# Antibody Fv substitutions against a DUF4258 domain

The site on this DUF4258 domain-containing protein, from unclassified Candidatus Micrarchaeota, sets glutamates and lysines beside hydrophobic side chains and exposed backbone. An antibody must cover the nonpolar patches while finding partners for the polar groups it shields from water. All structures and binding changes here are a computational model's assessment of predicted interfaces, not measurements.

Target sequence: MEYPFPKWLGKPVLFSRHASEEALNDNIPAAKILETLEEGVETKEKRRKGVLELVKGFKDEVLKVVVADRGDCWLVVTVIRFKR

Starting Fv: VH: EVQLVESGGGLIQPGGSLRLSCAASGLTYGLLRMHWVRQAPGKGLEWVSVLRGSSSTKYADSVKGRFTISRNNSKNTLYLQMNSLRAEDTAIYYCARPVIEDGGSWGQGTLVTVSS VL: DIQMTQSPSSVSASVGDRVTITCRASQGVYYFLAWYQQKPGKAPQLLIYAAFILASGVPPRFSGSGSGTDFTLTITSLQPEDFASYYCQQDEYGTPYTFGGGTKVEIK

Predicted structure:
Amino acid sequence: MEYPFPKWLGKPVLFSRHASEEALNDNIPAAKILETLEEGVETKEKRRKGVLELVKGFKDEVLKVVVADRGDCWLVVTVIRFKR
Amino acid sequence: EVQLVESGGGLIQPGGSLRLSCAASGLTYGLLRMHWVRQAPGKGLEWVSVLRGSSSTKYADSVKGRFTISRNNSKNTLYLQMNSLRAEDTAIYYCARPVIEDGGSWGQGTLVTVSS
Amino acid sequence: DIQMTQSPSSVSASVGDRVTITCRASQGVYYFLAWYQQKPGKAPQLLIYAAFILASGVPPRFSGSGSGTDFTLTITSLQPEDFASYYCQQDEYGTPYTFGGGTKVEIK
């Protein structure tokens, strides 16, 4: 993973291969994904144990970031962009 | 179901200090992004502060330098340390956890009265 | 900082009336606007998010519209439980977390 993040909820944030590929394919900078974790809003429909889902609006898009608790880190498992 | 309960409000003289607490229950992963929002009597809602997942913080200009937001992750408790209190800080103080589809959780509020 | 200007500050209305409340942002927030309802002695509750999507359990007489800078909340047939204060709120455009000044809907 090439996206080192500061600790978030007490643990480092890492990217899965899938999420890294999604971010690269869509040209989503690490800073924007971090901003979504910091400033985003949780969704109501997240019921799975160990998974958080956050959504943040930007001028030209909305990002959804899904993270899973892996014990020693938070793993970004999905990054989804909704263009306008 | 997540519930938030504020405490620590009361009557204090100008220049005094109070610490508010917001106890959360029903959380799976502790406090993520938490806000303090206040409402002066007969007035509208005013955002006060946010604490984020990285523990970074922001404050409204009206309280910057006087108020400090913090949390204790092991107790699922959010705090607002209020120093150098002024009459205009008189308000009901709510803690809030935003969730997009239903507005999330708000506490019942705790009243802070700053009066000579 | 984004300023949210809400009008009117109050409205007197009767059961069955159509009530319209407006909110203007000082800069574009696209569809990132929420509406909250607050009854006396209670915490605010979400009515509408993303400018027009009803929150869970909100009756269809409430609707939201607008985008960019100008937004509207409409109650098409006012009910006794709708006498409350209403706030718009910019919810996805950074911090601070900005509220409008509020609109009190009162019984005539």

Numbering is sequential along each chain. Binder residues are marked VH or VL, and each design is compared with the current lead, initially the starting Fv.

## Design 1: VL G94N

VL G94, in CDR-L3, grazes target K56. Asparagine is expected to make little difference. It finds no stable partner, and packing fades between VH E101 and target T43 and between VL E92 and target G57. The substitution is not kept.

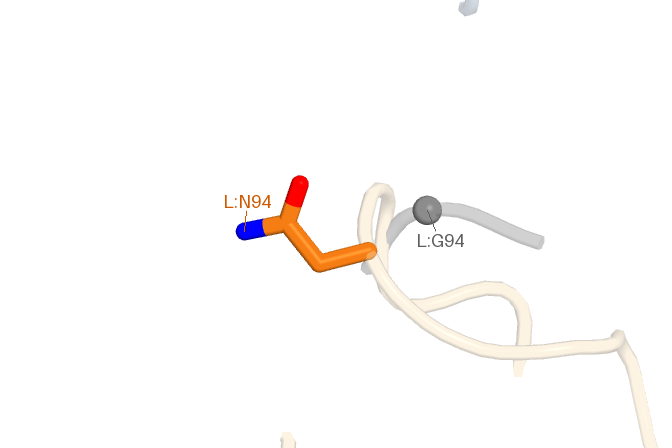
VL G94N, with no target residue near enough to draw; close-ups show the old side chain in gray, the new in orange and target residues in blue. These views use one predicted model apiece and draw its polar contacts as dashes; the discussion ignores those that don't recur across predictions.

## Design 2: VH P98G

VH P98, in CDR-H3, lightly touches target V41 and E42. Glycine is expected to hurt, and the complex has no reliable pose. Proline may restrain the loop that runs along these residues.

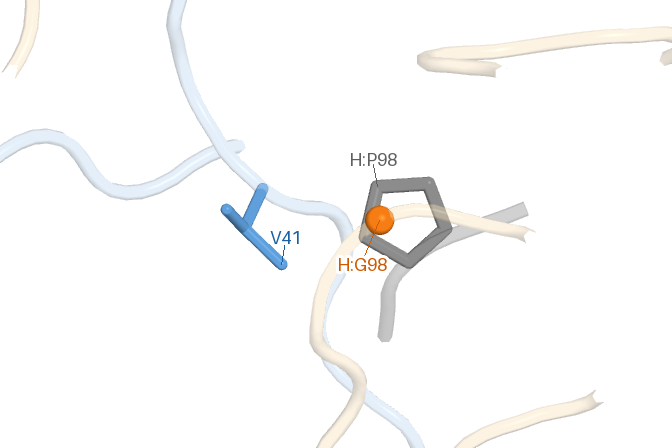
VH P98G near target V41, with the variant overlaid on the earlier pose.

## Design 3: VH S56P

VH S56, in CDR-H2, just reaches target E38. The model expects proline to hurt badly and cannot place the binder with confidence. Its ring and missing backbone NH could distort the loop that engages E38.

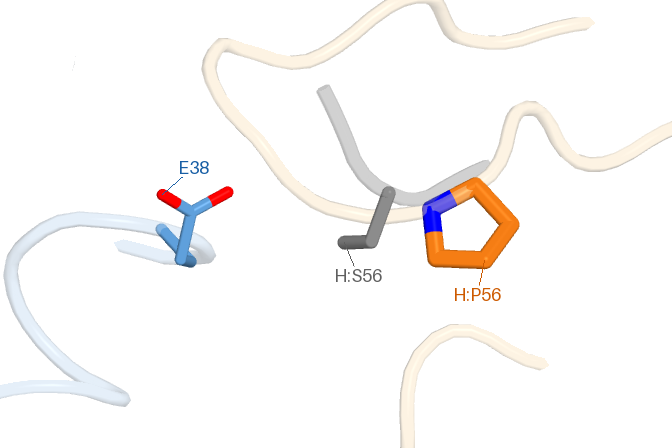
VH S56P beside target E38.

## Design 4: VL A55N

VL A55, in CDR-L2, has no persistent contact with the target. Asparagine here is expected to hurt, leaving the pose uncertain. The contacts offer no explanation.

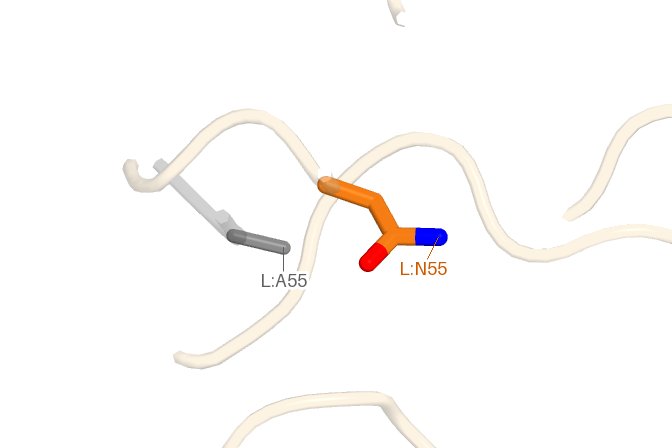
VL A55N, with no target residue in drawing range.

## Design 5: VH Y29F

VH Y29, in CDR-H1, hydrogen-bonds to the backbone of target G50 and lies against G50, L52, D69 and W74. Phenylalanine is expected to be neutral and is not kept. It gives up the hydrogen bond and D69 but adds target V51, while VH L32 reaches target L52. The ring probably matters more than the hydroxyl.

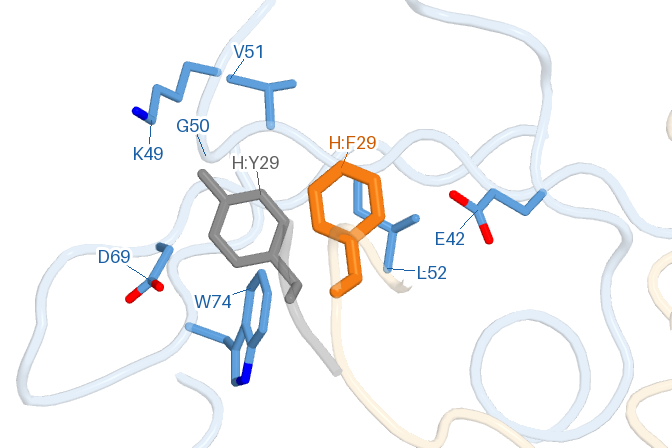
VH Y29F among target G50, V51, L52, D69 and W74.

## Design 6: VH R97Y

VH R97, in CDR-H3, forms a salt bridge with target E42. Tyrosine is expected to hurt, and no dependable pose emerges. A neutral ring likely cannot replace the charge pairing.

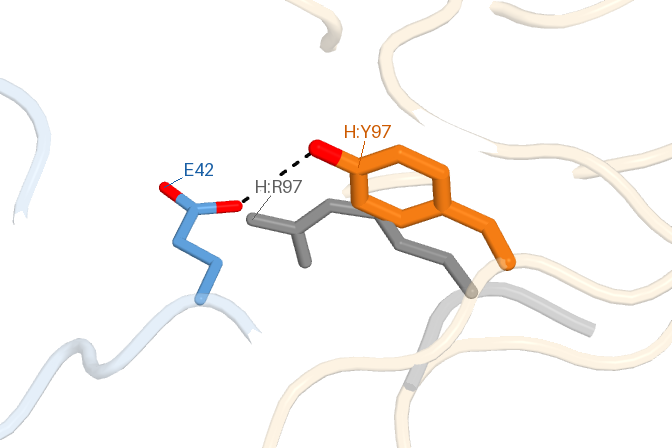
VH R97Y beside target E42.

## Design 7: VH G53A and VL Y30W

VH G53, in CDR-H2, shares a backbone hydrogen bond with target L9, and VL Y30, in CDR-L1, rests on target R84. Together the substitutions are expected to hurt. Both add bulk, but the pose is uncertain and neither can be singled out.

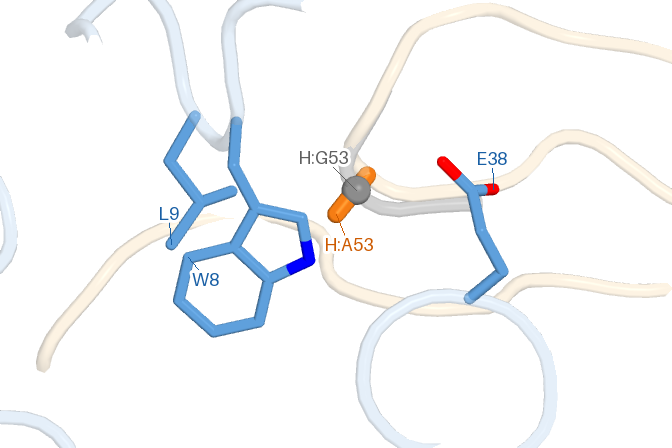
VH G53A near target W8, L9 and E38.

## Design 8: VL Y31F

VL Y31, in CDR-L1, brushes target V62. No appreciable change is expected from phenylalanine, which settles against target R84. The hydroxyl seems dispensable in this pose, and the current lead stands.

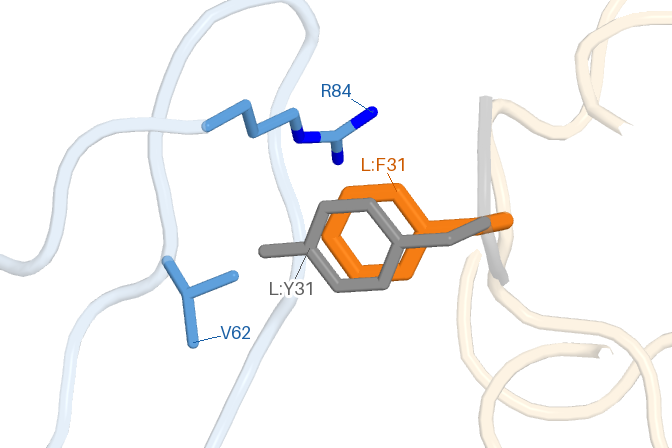
VL Y31F with target V62 and R84.

## Design 9: VL Y93F

VL Y93, in CDR-L3, makes marginal contact with target K59. Phenylalanine is expected to help, and this design becomes the current lead. The ring only skims target K56 and K59, so the contacts do not explain the gain.

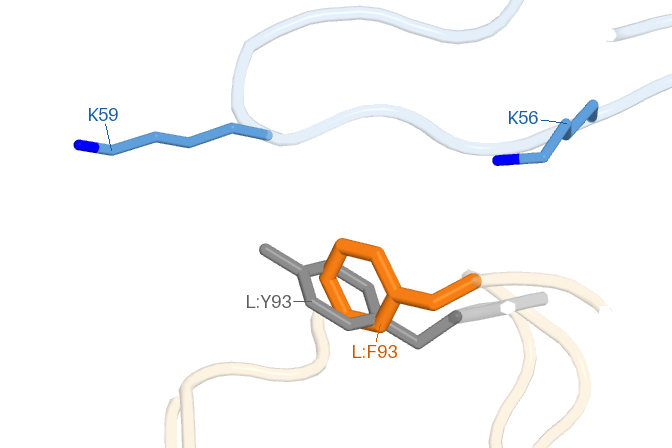
VL Y93F near target K56 and K59.

## Design 10: VL E92D

In the current lead, VL E92 of CDR-L3 hydrogen-bonds through its backbone to target K56, touches G57 and forms a salt bridge with R84. Aspartate is expected to hurt. It holds none of these contacts, and VL T95 loses a backbone hydrogen bond to target E39. The charge is unchanged, so shorter reach is a plausible cause.

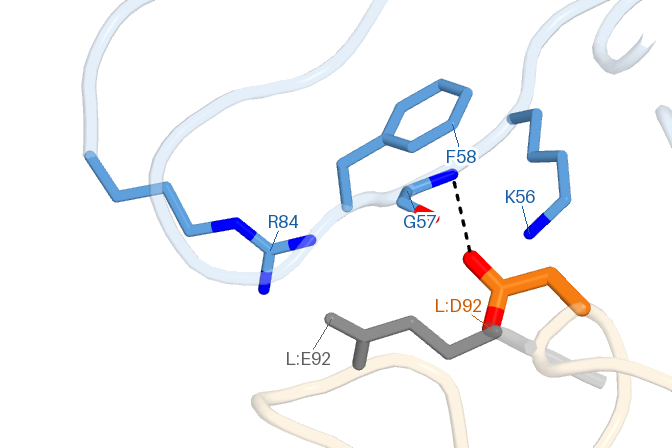
VL E92D with target K56, G57, F58 and R84.

## Design 11: VL F32Q

VL F32, in CDR-L1, lies against target V55 and G57. Glutamine is expected to help greatly, giving a new current lead.

The pose shifts, with VL Q32 now against target F58 and VL Y31 against G57. VH R33 gains a hydrogen bond to the backbone of target E38, and VH P98 pairs backbones with target E42. VH V99, E101 and D102 all lose contacts with target K44. A slimmer, polar side chain may let the whole Fv seat more favorably.

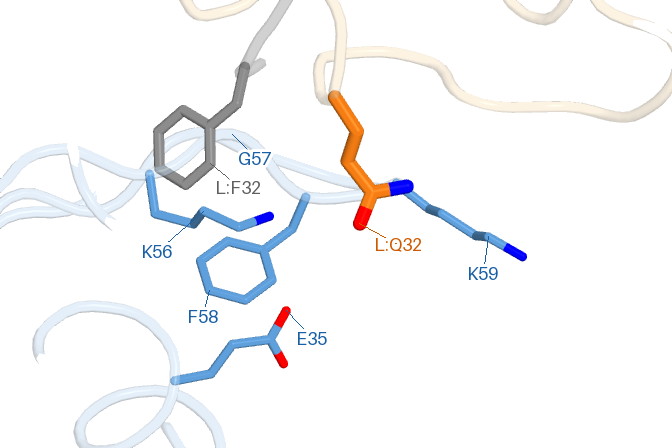
VL F32Q near target K56, G57 and F58, with the old binder overlaid on the new pose.

## Design 12: VH R52Y

VH R52, in CDR-H2, packs against target E38 and E39 and forms a salt bridge with E39. Tyrosine is expected to hurt. It keeps the packing and hydrogen-bonds to E39, while VH G53 gains a backbone hydrogen bond to E38. These neutral bonds apparently do not make up for the lost charge.

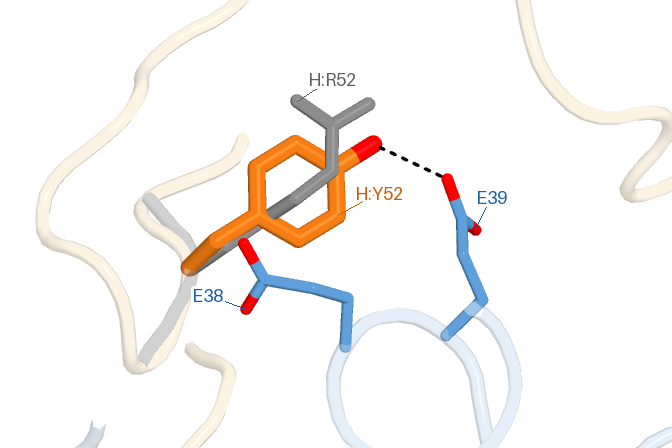
VH R52Y against target E38 and E39.

## Design 13: VH R33K and VH I100V

VH R33, in CDR-H1, hydrogen-bonds to the backbone of target E38, E39 and G40 and leans on E39. VH I100, in CDR-H3, touches target V41 and T43 and pairs backbones with E42. The two substitutions are expected to help, and both enter the current lead.

VH K33 keeps the E39 packing and backbone bond and adds a salt bridge to it. VH V100 retains E42 and T43 but not V41, and VH E101 no longer packs against target K44. The salt bridge may contribute, though neither substitution is tested alone.

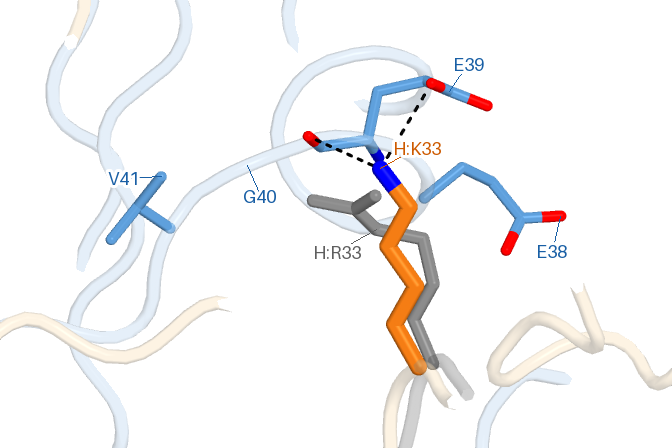
VH R33K with target E38, E39, G40 and V41.

## Design 14: VH D102P and VL I53T

VH D102, in CDR-H3, now has no lasting target contact, while VL I53, in CDR-L2, sits against target F82. This pair is expected to hurt. Neither new residue engages the target. VL F52 also loses F82, VL Y31 trades target K83 for R84, and VL G64 loses its backbone hydrogen bond to R84, although VH R52 gains packing on target E39. Reduced hydrophobic cover of F82 is a likely cause, but the proline may contribute.

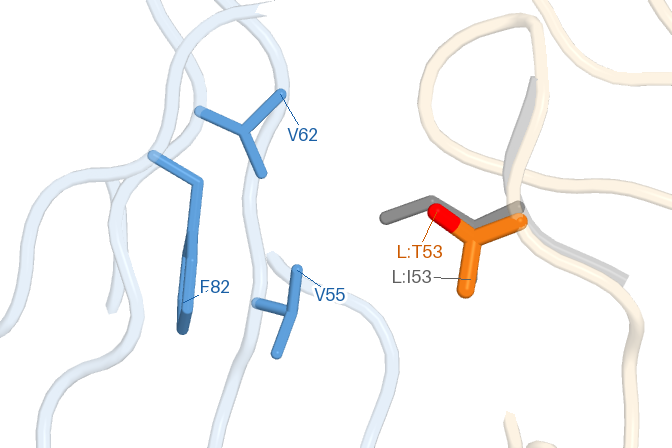
VL I53T near target V55, V62 and F82.

## Design 15: VH V99L and VL Y49P

VH V99, in CDR-H3, touches target E42, and framework residue VL Y49 covers target V41, T43 and V55. The combination is expected to hurt severely.

VH L99 adds target K44, but VL P49 makes no stable contact. The VH K33 salt bridge, the VH P98 backbone bond and VL Y31 packing on target K83 disappear. New contacts, including salt bridges from VH R52 to target E38 and VH K58 to target E39, do not compensate. Replacing a broad ring with proline is the likelier cause, though it is not isolated.

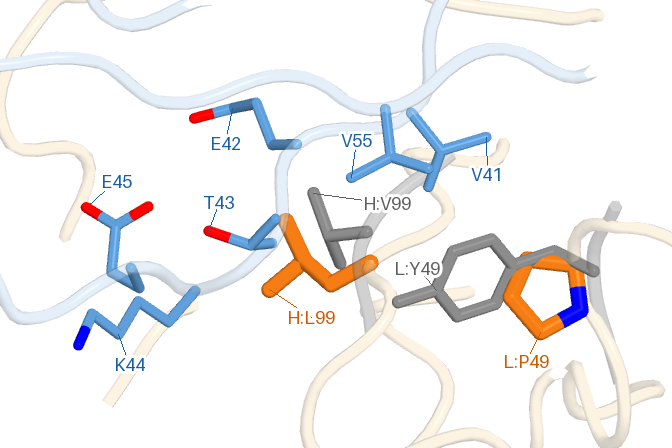
VH V99L and VL Y49P with target V41, E42, T43, K44 and V55.

## Design 16: VH R52Y with VH K33 present

In the current lead, VH R52 rests on target E38 and still forms its salt bridge with E39. Here tyrosine is expected to hurt sharply. It again touches both glutamates and hydrogen-bonds to E39, while VL Y31 loses target K83 and VL Y49 loses T43. The repeated penalty suggests that this acidic patch favors a cation at this position.

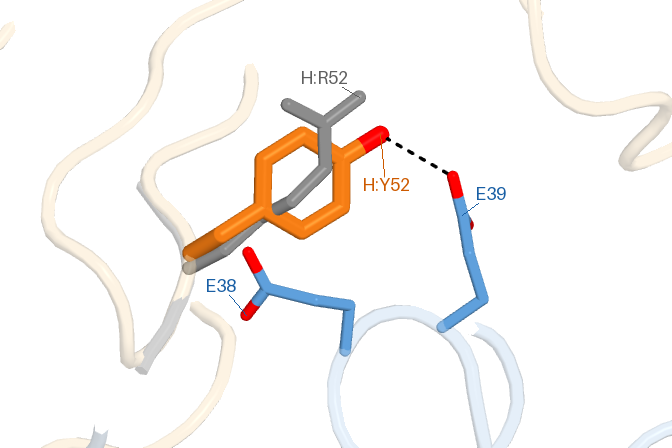
VH R52Y beside target E38 and E39.

## Design 17: VH G53A and VH D102P

The backbone of VH G53 hydrogen-bonds to target L9 and E38, whereas VH D102 has no regular partner. The pair is expected to leave binding about unchanged and is not kept. VH A53 retains the L9 bond, loses the E38 bond and packs against target W8 and L9. VH P102 stays unengaged. This tolerance points toward VL Y30W in design 7 and VL I53T in design 14, without proving either responsible.

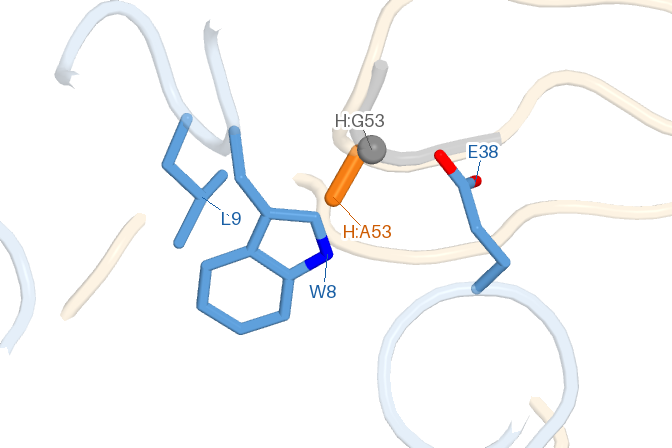
VH G53A with target W8, L9 and E38.

## The final Fv

Design 13 is the best overall, carrying VL Y93F, VL F32Q, VH R33K and VH I100V. Its interface is modelled with confidence, and its predicted binding is far better than that of the starting Fv.

Final sequence: VH: EVQLVESGGGLIQPGGSLRLSCAASGLTYGLLKMHWVRQAPGKGLEWVSVLRGSSSTKYADSVKGRFTISRNNSKNTLYLQMNSLRAEDTAIYYCARPVVEDGGSWGQGTLVTVSS VL: DIQMTQSPSSVSASVGDRVTITCRASQGVYYQLAWYQQKPGKAPQLLIYAAFILASGVPPRFSGSGSGTDFTLTITSLQPEDFASYYCQQDEFGTPYTFGGGTKVEIK

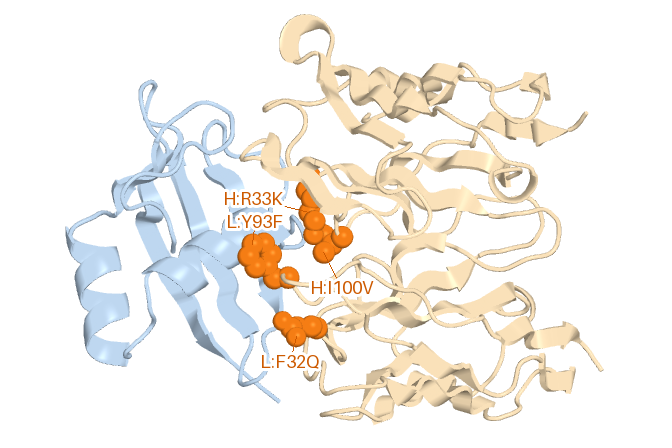
The final complex, with the target pale blue, the binder pale orange and substituted side chains as orange spheres.

## What the target favors

The predictions favor cations facing the glutamates: VH K33 and R52 at target E39, and VH R97 at target E42. Backbone hydrogen bonds support them, from VH G53 and S54 to target E38 and from VH P98 and V100 to target E42.

Aromatic and aliphatic side chains suit the surrounding patches. Either ring tried at VH 29 covers target L52 and W74. VL Y49 covers target V41, T43 and V55, VL F52 and I53 meet target F82, and VL Y31 spreads over target G57, F58, D60 to V62 and K83. At VL 32, the predictions strongly prefer glutamine, which ends up hydrogen-bonded to target K56, over phenylalanine. At VL 93 they prefer phenylalanine, which finally lies against target E35 and E39.

The predictions argue against tyrosine at VH 52 or 97, proline at VH 56, glycine at VH 98, asparagine at VL 55 and, in the earlier pose, aspartate at VL 92. Paired substitutions also suggest caution about giving up the large side chains at VL 49 and 53.